# Shaping a helical minibinder against sigma-K factor

The starting design was a three-helix minibinder of 78 residues, with its third helix lying along its target, the sigma-K factor from Eubacteriales.

Target sequence: MKYSDFDLVRGIKSGDKSALDLLIHRWYPRIYGYVFKLIGHEQDSYDVTQDVFVAMMQNIKNYFPWKKFDSWLFTIAHNKCMDFFRMQRRAGPPENVDINLPDSAPLLDESVVVSVTIKNALTKLSAPQREVILLYYFYQYTAKEIAQMTNTPLPTIKSRLGTAKKILARYLREDFQ

Starting binder sequence: MSRRSRYRKIREKLAAEVKEAVEALKKMFGDFEFPAERIEKFFERFAKTGSEDDLLGLLIAMDAFILEVRFAERRRRR

Co-folded model of the target and the binder:
């Protein structure tokens, strides 16, 4: 490994623009992917992701090493997504969300039948359910960490996980029958 | 067919696909370590347990990795 997130943050605080470029390059696809899976609209997700990195840079001096950088950054991302949903609620009720990118040149995902199944199943979850599923399974946070990151009671996180898992498991079983 | 037998077939099919995904990620991102070892961990866990929970974890991880790769490709093109 070339540089840890902590090493890059120290570089950023000392004015090293190469460290900033590396950190953004490393984290942009992760944050955008997370935001897109919650919001489901490319332009809105781009705008919210920009807000996340702006907030990151504005608050980088308040980042402390006893907190993992990834959980700190995802907390910012969660808050920006919640801000978006609050503004969206004022503008009108939600519609069906398309959390899948339009198809382009096939790479990994078009040859994987099981991957197509999970993409469809994820569209059946609410945004809070998709969030906890991603944080728990993909980013491997504990339910307790997710509760802290999202400022949500632990029992609520556990309930969302349980319900989301049941929904996903049902669609997985149906498609493999 | 038992639940264990069904997931064995899924595991076998996914083994080649996971290997291919890991190879593509390593080639595309190299030393930047853009999640190749992360997807390998998910496959290893599912391969060991064969559980529905770990299958879900692997599938969710593959979907998220593919999305991250596509966004990284878009960014590099600029």
């Amino acid at each position: 490994m070339k540089y840890s997130d902590f090493d890059l943050v120290r570089g950023i605080k000392s004015g090293d623009k190469s460290a900033l470029d590396l950190l953004i390059h490393r984290w942009y696809p992760r944050i955008y992917g997370y935001v897109f899976k919650l919001i489901g609209h490319e332009q809105d997700s781009y705008d919210v992701t920009q807000d996340v990195f702006v907030a990151m840079m504005q608050n980088i001096k308040n980042y402390f090493p006893w907190k993992k950088f990834d959980s700190w950054l995802f907390t910012i991302a969660h808050n920006k997504c919640m801000d978006f949903f609050r503004m969206q609620r004022r503008a009108g009720p939600p519609e069906n969300v398309d959390i899948n990118l339009p198809d382009s040149a096939p790479l990994l995902d078009e040859s994987v039948v099981v991957s197509v199944t999970i993409k469809n199943a994820l569209t059946k979850l609410s945004a809070p359910q998709r969030e906890v599923i991603l944080l728990y399974y993909f980013y491997q946070y504990t339910a307790k960490e997710i509760a802290q990151m999202t400022n949500t009671p632990l029992p609520t996180i556990k309930s969302r996980l349980g319900t989301a898992k049941k929904i996903l498991a049902r669609y997985l079983r149906e498609d493999f029958q | 067919m038992s639940r264990r037998s069904r997931y064995r077939k899924i595991r076998e099919k996914l083994a080649a696909e996971v290997k291919e995904a890991v190879e593509a990620l390593k080639k595309m991102f190299g030393d930047f370590e853009f999640p190749a070892e992360r997807i390998e961990k998910f496959f290893e866990r599912f391969a060991k347990t064969g559980s529905e929970d770990d299958l879900l974890g692997l599938l969710i991880a593959m979907d998220a990795f593919i999305l991250e790769v596509r966004f990284a490709e878009r960014r590099r093109r600029r």

All structures and outcomes described here are a model's predictions, plausible but untested by experiment.

Early in the third helix, the binder's Leu55, Leu56, Leu59 and Ile60 covered a hydrophobic patch that included the target's Ile118, Leu168 and Leu172. Farther along, its Glu68 and Phe71 met the target helix carrying Pro29 and Arg30. Each variant carried two binder mutations and was compared with the baseline, the best design up to that point.

## 1. Leu56 and Ala61

The first variant had alanine in place of Leu56, which touched the target's Leu168 and Leu172, and isoleucine in place of Ala61, which faced the target's Phe138. In the model, this looked like a large step backward. No reliable binding arrangement emerged. Alanine may have left a hydrophobic cavity, or isoleucine may have crowded Phe138.

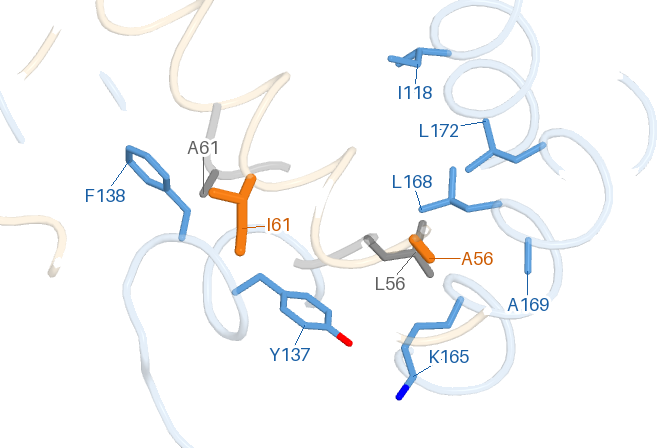
Alanine in place of Leu56 and isoleucine in place of Ala61, with old side chains gray, new ones orange and target residues, including Phe138, Leu168 and Leu172, blue. Here and below, any dashes link polar atoms that lie close in one sampled model; the text goes by what most predictions agree on, which may be fewer bonds.

## 2. Phe42 and Glu68

Arginine went in place of Phe42, a second-helix residue against the target's Tyr137 and Gln140, and tryptophan in place of Glu68, which touched the target's Arg30 and Phe138 and hydrogen-bonded to its Tyr139. Set against the baseline, predicted binding was far inferior. Arginine hydrogen-bonded to the backbone of Tyr137, but tryptophan met only the target's Pro29. Losing the glutamate's polar anchor was a plausible cause.

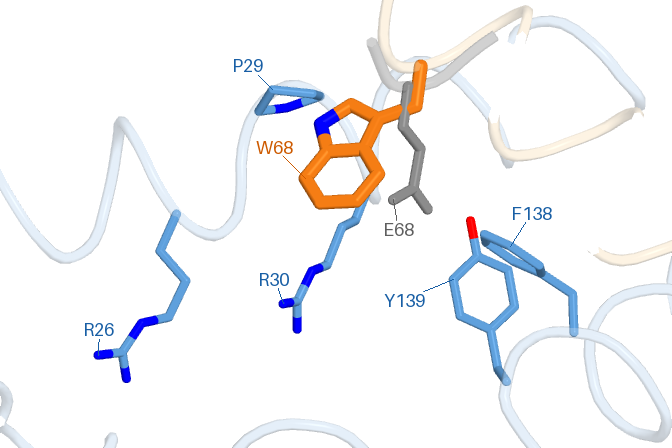
Tryptophan in place of Glu68, with the target's Pro29, Arg30, Phe138 and Tyr139.

## 3. Phe32 and Arg76

This variant had tyrosine in place of Phe32, a loop residue without lasting target contact, and phenylalanine in place of Arg76, which grazed the target's His25. It was expected to bind about as avidly as the baseline. Tyrosine stayed off the interface, while phenylalanine settled against the target's His25 and Pro29. Extra contact at this edge apparently counted for little.

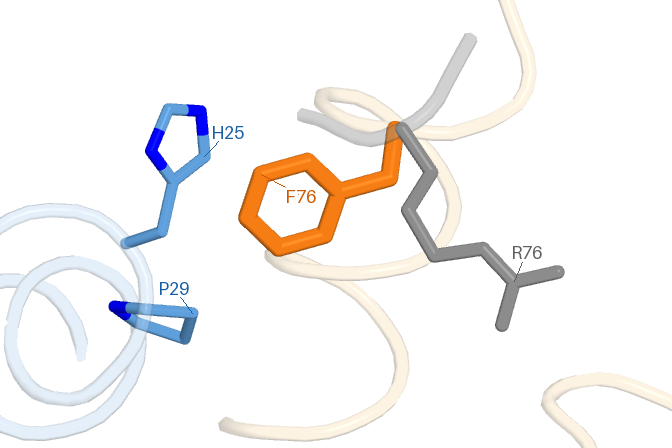
Phenylalanine in place of Arg76, with the target's His25 and Pro29.

## 4. Leu55 and Phe65

Aspartate was put in place of Leu55, which rested on the target's Leu172, and leucine in place of Phe65, which lay against the target's Phe138. The pair seemed highly unfavorable to predicted binding. The model could not place the binder with confidence. Aspartate was the likelier cause, since a carboxylate gives up water without compensation against a hydrophobic surface.

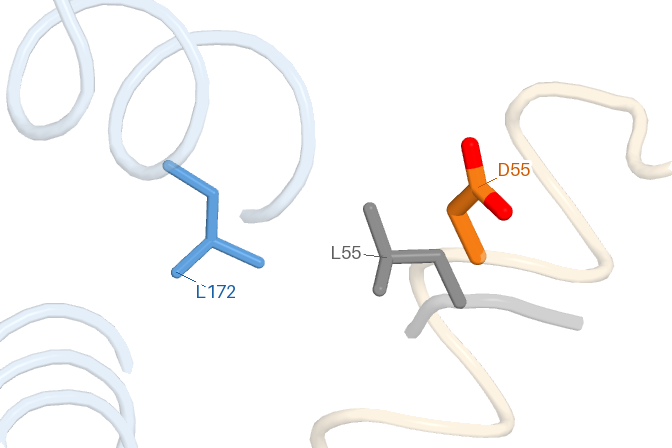
Aspartate in place of Leu55, with the target's Leu172.

## 5. Leu14 and Leu67

The mutations were aspartate in place of Leu14, a first-helix contact of the target's Val114, and valine in place of Leu67, which touched the target's Gly33, Phe36, Lys37 and Leu101. Per the model, they probably left affinity about the same. Aspartate made no lasting contact, and the binder's Ile10 left the target's Phe176, suggesting that these first-helix contacts were secondary. Valine preserved nonpolar contact with the target's Tyr32, Phe36 and Leu101.

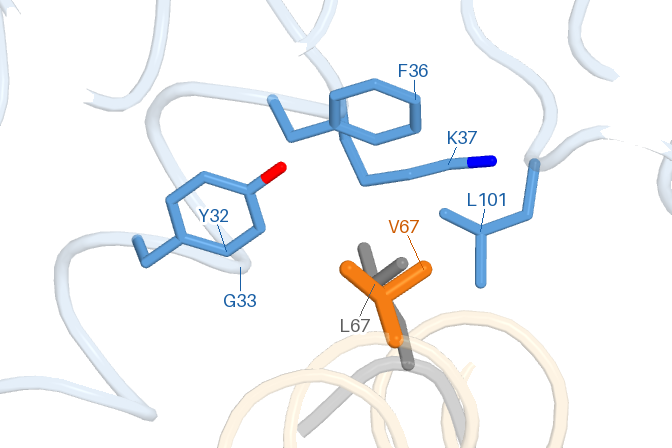
Valine in place of Leu67, with the target's Tyr32, Phe36, Lys37 and Leu101.

## 6. Leu55 and Leu56

Phenylalanine in place of Leu55 accompanied alanine in place of Leu56. Both leucines had touched the target's Leu172, and Leu56 also its Leu168. The modelled mutant looked like a major setback. No dependable placement was found. A ring at one position apparently could not replace bulk lost next door, and may itself have fitted poorly.

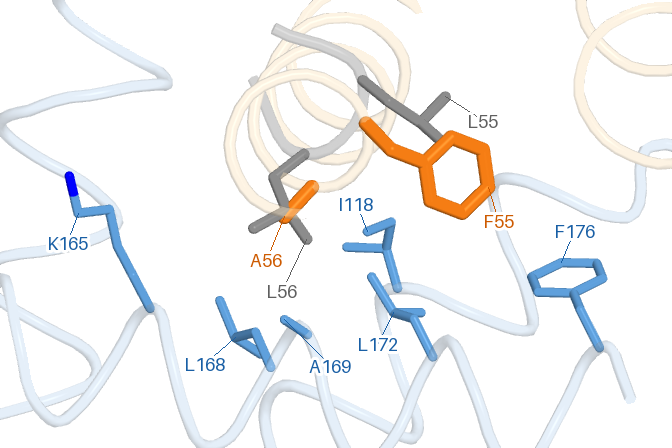
Phenylalanine in place of Leu55 and alanine in place of Leu56, with the target's Leu168, Leu172 and Phe176.

## 7. Ile10 and Leu59

This variant had methionine in place of Ile10, beside the target's Phe176, and lysine in place of Leu59, which nestled among the target's Val114, Ile118 and Leu172. Its computed binding fell far below the baseline's. The docking became uncertain. Methionine kept the site nonpolar, so the stronger suspect was lysine's charge amid hydrophobic side chains.

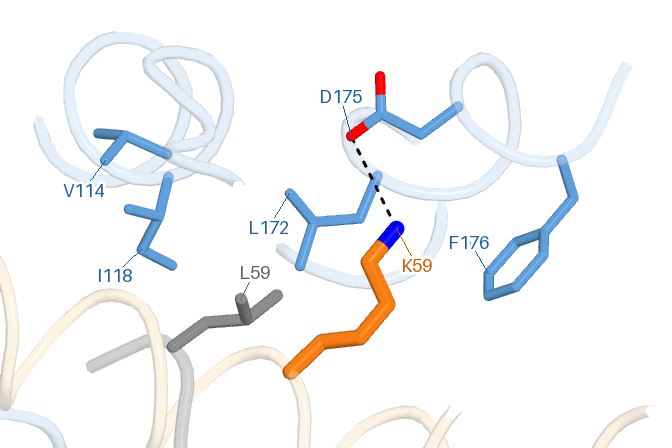
Lysine in place of Leu59, with the target's Val114, Ile118 and Leu172.

## 8. Glu20 and Phe71

Arginine went in place of Glu20, a first-helix residue without a regular partner, and valine in place of Phe71, which spanned the target's Pro29, Tyr32, Gly33, Phe36 and Leu101. This binder was predicted to bind more avidly, and became the baseline. Valine sat against the target's Tyr28, Pro29 and Tyr32, arginine brushed its Asp109, and the binder's Asp63 gained a salt bridge to the target's Lys119. The smaller side chain may have seated the helix better, or the positive charge may have suited the nearby acidic loop.

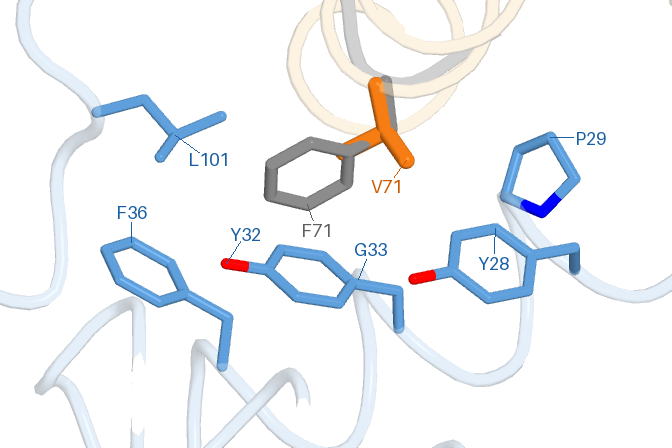
Valine in place of Phe71, with the target's Tyr28, Pro29, Tyr32 and Phe36.

## 9. Glu33 and Asp53

Aspartate was put in place of Glu33, a loop residue touching the target's His25, and glutamate in place of Asp53, which hydrogen-bonded to the target's Tyr137 and formed a salt bridge with its Lys165. The pair seemed inconsequential for modelled binding. The loop contact disappeared, but glutamate kept both partners of Asp53, suggesting that either acid could serve there.

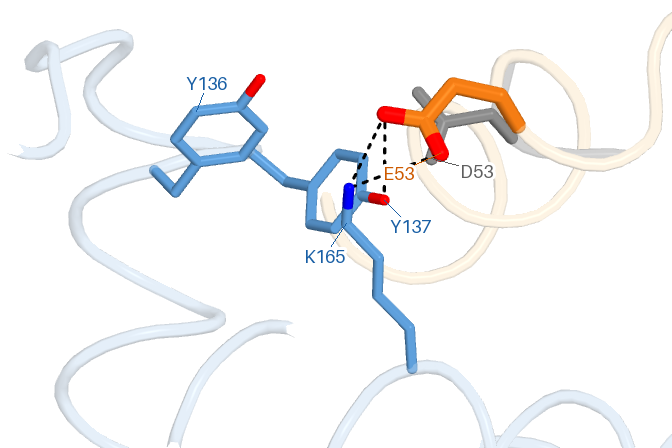
Glutamate in place of Asp53, with the target's Tyr136, Tyr137 and Lys165.

## 10. Phe42 and Arg70

The mutations were glutamine in place of Phe42, then touching the target's Tyr137, Phe138 and Gln140, and tryptophan in place of Arg70, beside the target's Asp103. According to the model, affinity probably changed little. Glutamine only skimmed Tyr137, tryptophan lay against the target's Leu101 and Ala105, and the binder's Asp63 lost its bridge to the target's Lys119. Gains and losses may have cancelled, or both positions may have been permissive.

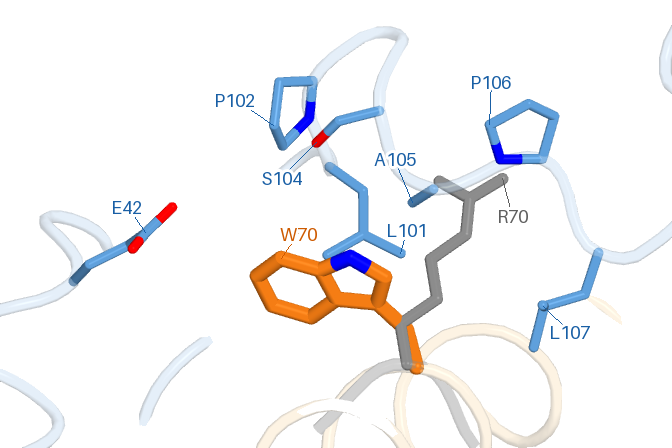
Tryptophan in place of Arg70, with the target's Leu101, Ser104 and Ala105.

## 11. Met62 and Phe65

This variant had leucine in place of Met62, in slight contact with the target's Leu108, and glutamate in place of Phe65, against the target's Phe138. In the prediction, it looked like a wash. Leucine made no consistent contact, while glutamate still reached Phe138. Position 65 apparently needed no ring, which strengthened the case against aspartate at position 55 in variant 4.

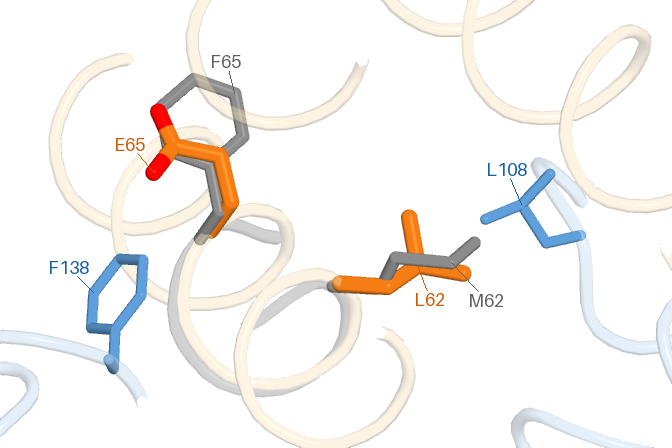
Leucine in place of Met62 and glutamate in place of Phe65, with the target's Leu108 and Phe138.

## 12. Phe65 and Arg70

Threonine went in place of Phe65, the neighbor of the target's Phe138, and tyrosine in place of Arg70, next to the target's Asp103. Predicted binding was superior, and both mutations joined the baseline. Threonine only grazed Phe138, and tyrosine the target's Ser104 and Ala105, which hardly explained the gain. However, the binder's Glu68 acquired a salt bridge to the target's Arg30, and its Leu56 reached the target's Tyr137, so the benefit may have been indirect.

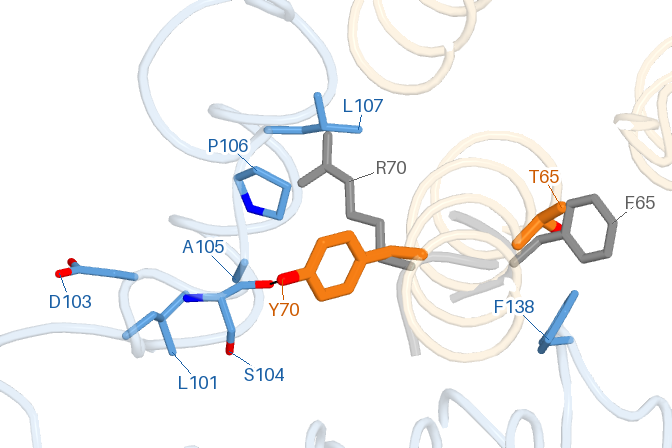
Threonine in place of Phe65 and tyrosine in place of Arg70, with the target's Asp103, Ser104, Ala105 and Phe138.

## 13. Glu68 and Ala72

Valine was put in place of Glu68, now bonded to both Arg30 and Tyr139 of the target, and glutamate in place of Ala72, which sat against the target's Pro29. The variant was expected to bind much less avidly. The binder shifted, valine retained only Pro29, and the new glutamate scarcely reached that residue. An acid one turn along the helix apparently could not replace the lost polar bonds.

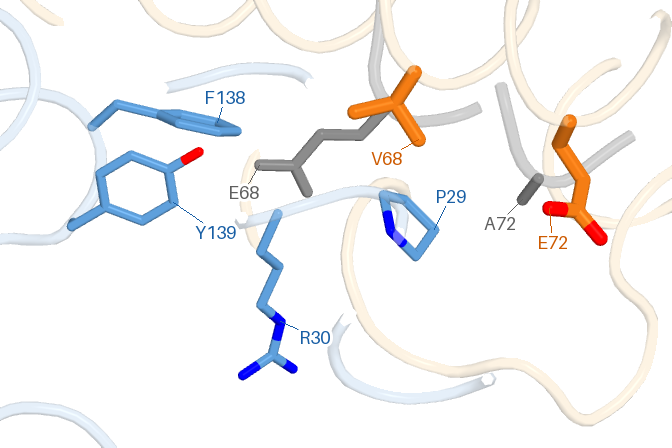
Valine in place of Glu68 and glutamate in place of Ala72, with the target's Pro29, Arg30 and Tyr139.

## 14. Arg6 and Arg38

The mutations were methionine in place of Arg6, which brushed the target's Phe176, and glutamine in place of Arg38, which touched the target's Phe138 near the like charge of its Arg30. Together they seemed unfavorable to predicted binding. Methionine made no lasting contact, while glutamine kept Phe138 and hydrogen-bonded to Arg30. Trading repulsion for a hydrogen bond would ordinarily help, so the contacts left this result unexplained.

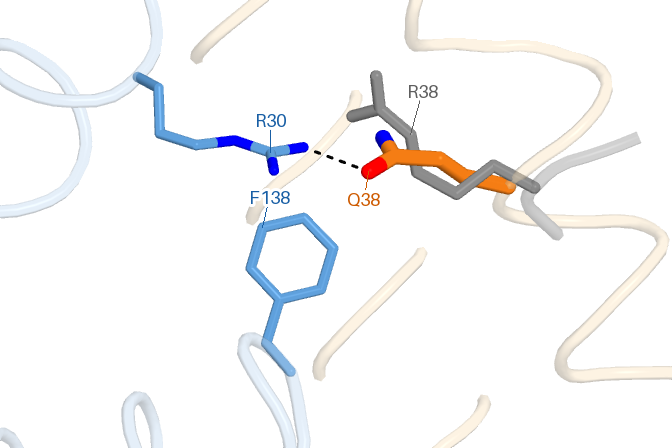
Glutamine in place of Arg38, with the target's Arg30 and Phe138.

## 15. Ala61 and Asp63

This variant had tyrosine in place of Ala61, facing the target's Phe138, and threonine in place of Asp63, which formed salt bridges with the target's Lys37 and Lys119. Per the model, the pair probably lowered affinity. The binder moved, with tyrosine against Phe138 and threonine against the target's Ile118 and Leu122. The lost bridges could have been responsible, as could added bulk at position 61, also present in variant 1.

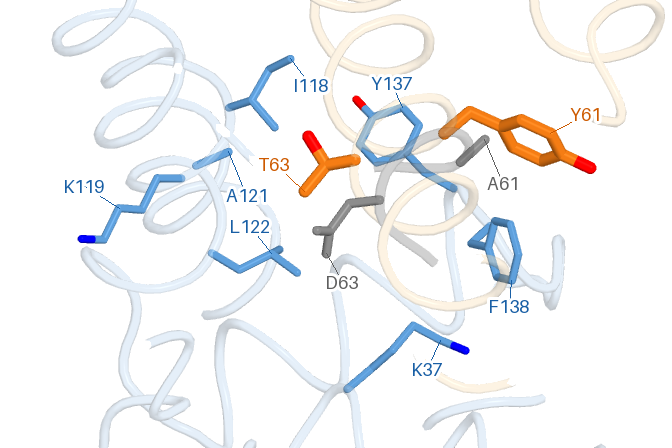
Tyrosine in place of Ala61 and threonine in place of Asp63, with the target's Lys37, Lys119, Leu122 and Phe138.

## 16. Asp53 and Leu56

Lysine went in place of both Asp53, partner of the target's Tyr137 and Lys165, and Leu56, which touched the target's Tyr137, Leu168 and Leu172. The modelled mutant looked like a long step backward. The binder shifted, losing the salt bridge to Lys165 and position 56's contacts with both leucines. Positive charge probably suited neither the basic neighbor nor the hydrophobic patch.

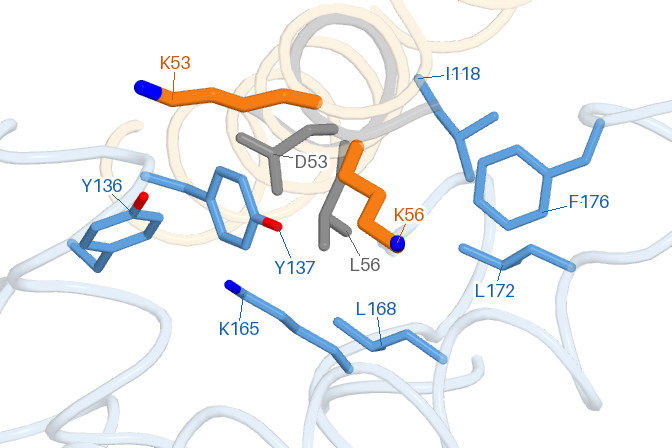
Lysines in place of Asp53 and Leu56, with the target's Tyr137, Lys165, Leu168 and Leu172.

## 17. Ala64 and Leu67

Leucine was put in place of Ala64, close against the target's Phe138, and arginine in place of Leu67, which lay on the target's Gly33, Phe36 and Lys37. Computed binding was far inferior to the baseline's. Leucine added contacts with the target's Lys37 and Leu134, and arginine hydrogen-bonded to the backbone of its Asn100. Yet the binder's Asp53 and Leu56 no longer lay snugly against the target's Tyr137. The larger residues may have wedged the helix outward, or arginine's charge may have been unwelcome near Lys37.

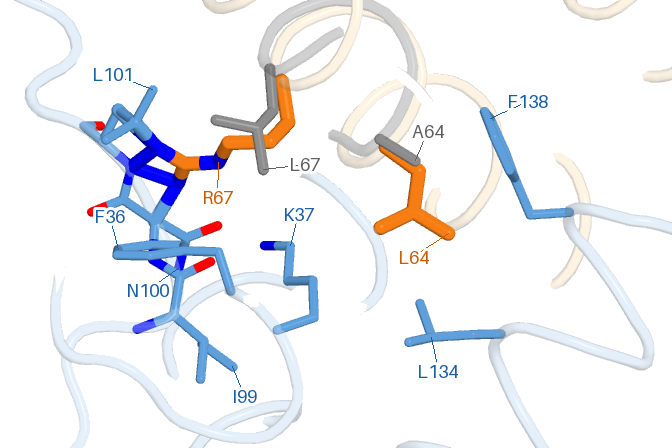
Leucine in place of Ala64 and arginine in place of Leu67, with the target's Phe36, Lys37, Asn100, Leu134 and Phe138.

## 18. Leu25 and Glu68

The mutations were isoleucine in place of Leu25, a first-helix residue off the interface, and phenylalanine in place of Glu68, the polar partner of the target's Arg30 and Tyr139. The variant was predicted to bind less avidly. The binder shifted, and isoleucine stayed clear of the target. Phenylalanine touched the target's Pro29 and Arg30 but could make neither the salt bridge nor the hydrogen bond, which probably accounted for the decline.

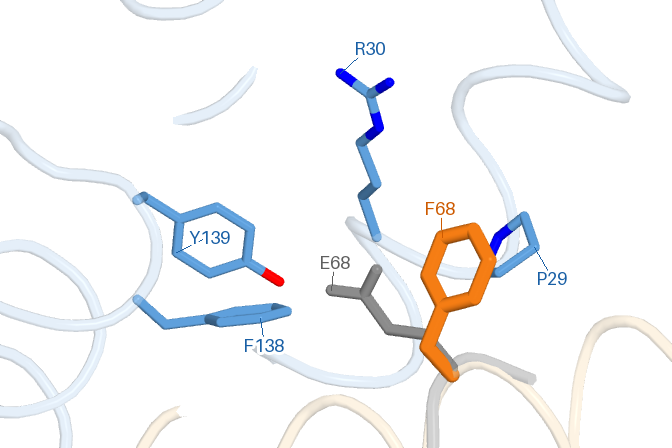
Phenylalanine in place of Glu68, with the target's Pro29, Arg30, Phe138 and Tyr139.

## The resulting design and what the target favored

The best design was variant 12, with arginine in place of Glu20, threonine in place of Phe65, tyrosine in place of Arg70 and valine in place of Phe71. It was predicted to bind far better than the starting design, through a confidently modelled interface.

Final binder sequence: MSRRSRYRKIREKLAAEVKRAVEALKKMFGDFEFPAERIEKFFERFAKTGSEDDLLGLLIAMDATILEVYVAERRRRR

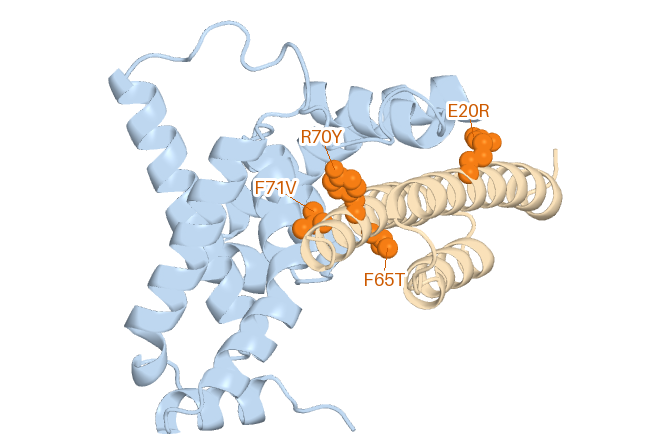
The final complex, with the target pale blue, the binder pale orange and side chains that differ from the start as orange spheres.

Because mutations came in pairs, the roles of single positions remained inferences. The predictions favored a third helix with leucines at 55, 56 and 59 and an unchanged Ile60, covering the target's hydrophobic patch around Ile118 and Leu172. They favored acids at binder positions 53, 63 and 68, meeting the target's Lys165, its Lys37 and Lys119, and its Arg30, respectively. Alanine suited binder positions 61 and 64, leucine or valine suited 67, and valine served at 71, while 65 and 70 accepted varied chemistry.

The predictions argued against putting charge or cavities among the leucines, adding bulk at 61 or 64, and replacing Glu68 with a hydrophobic residue.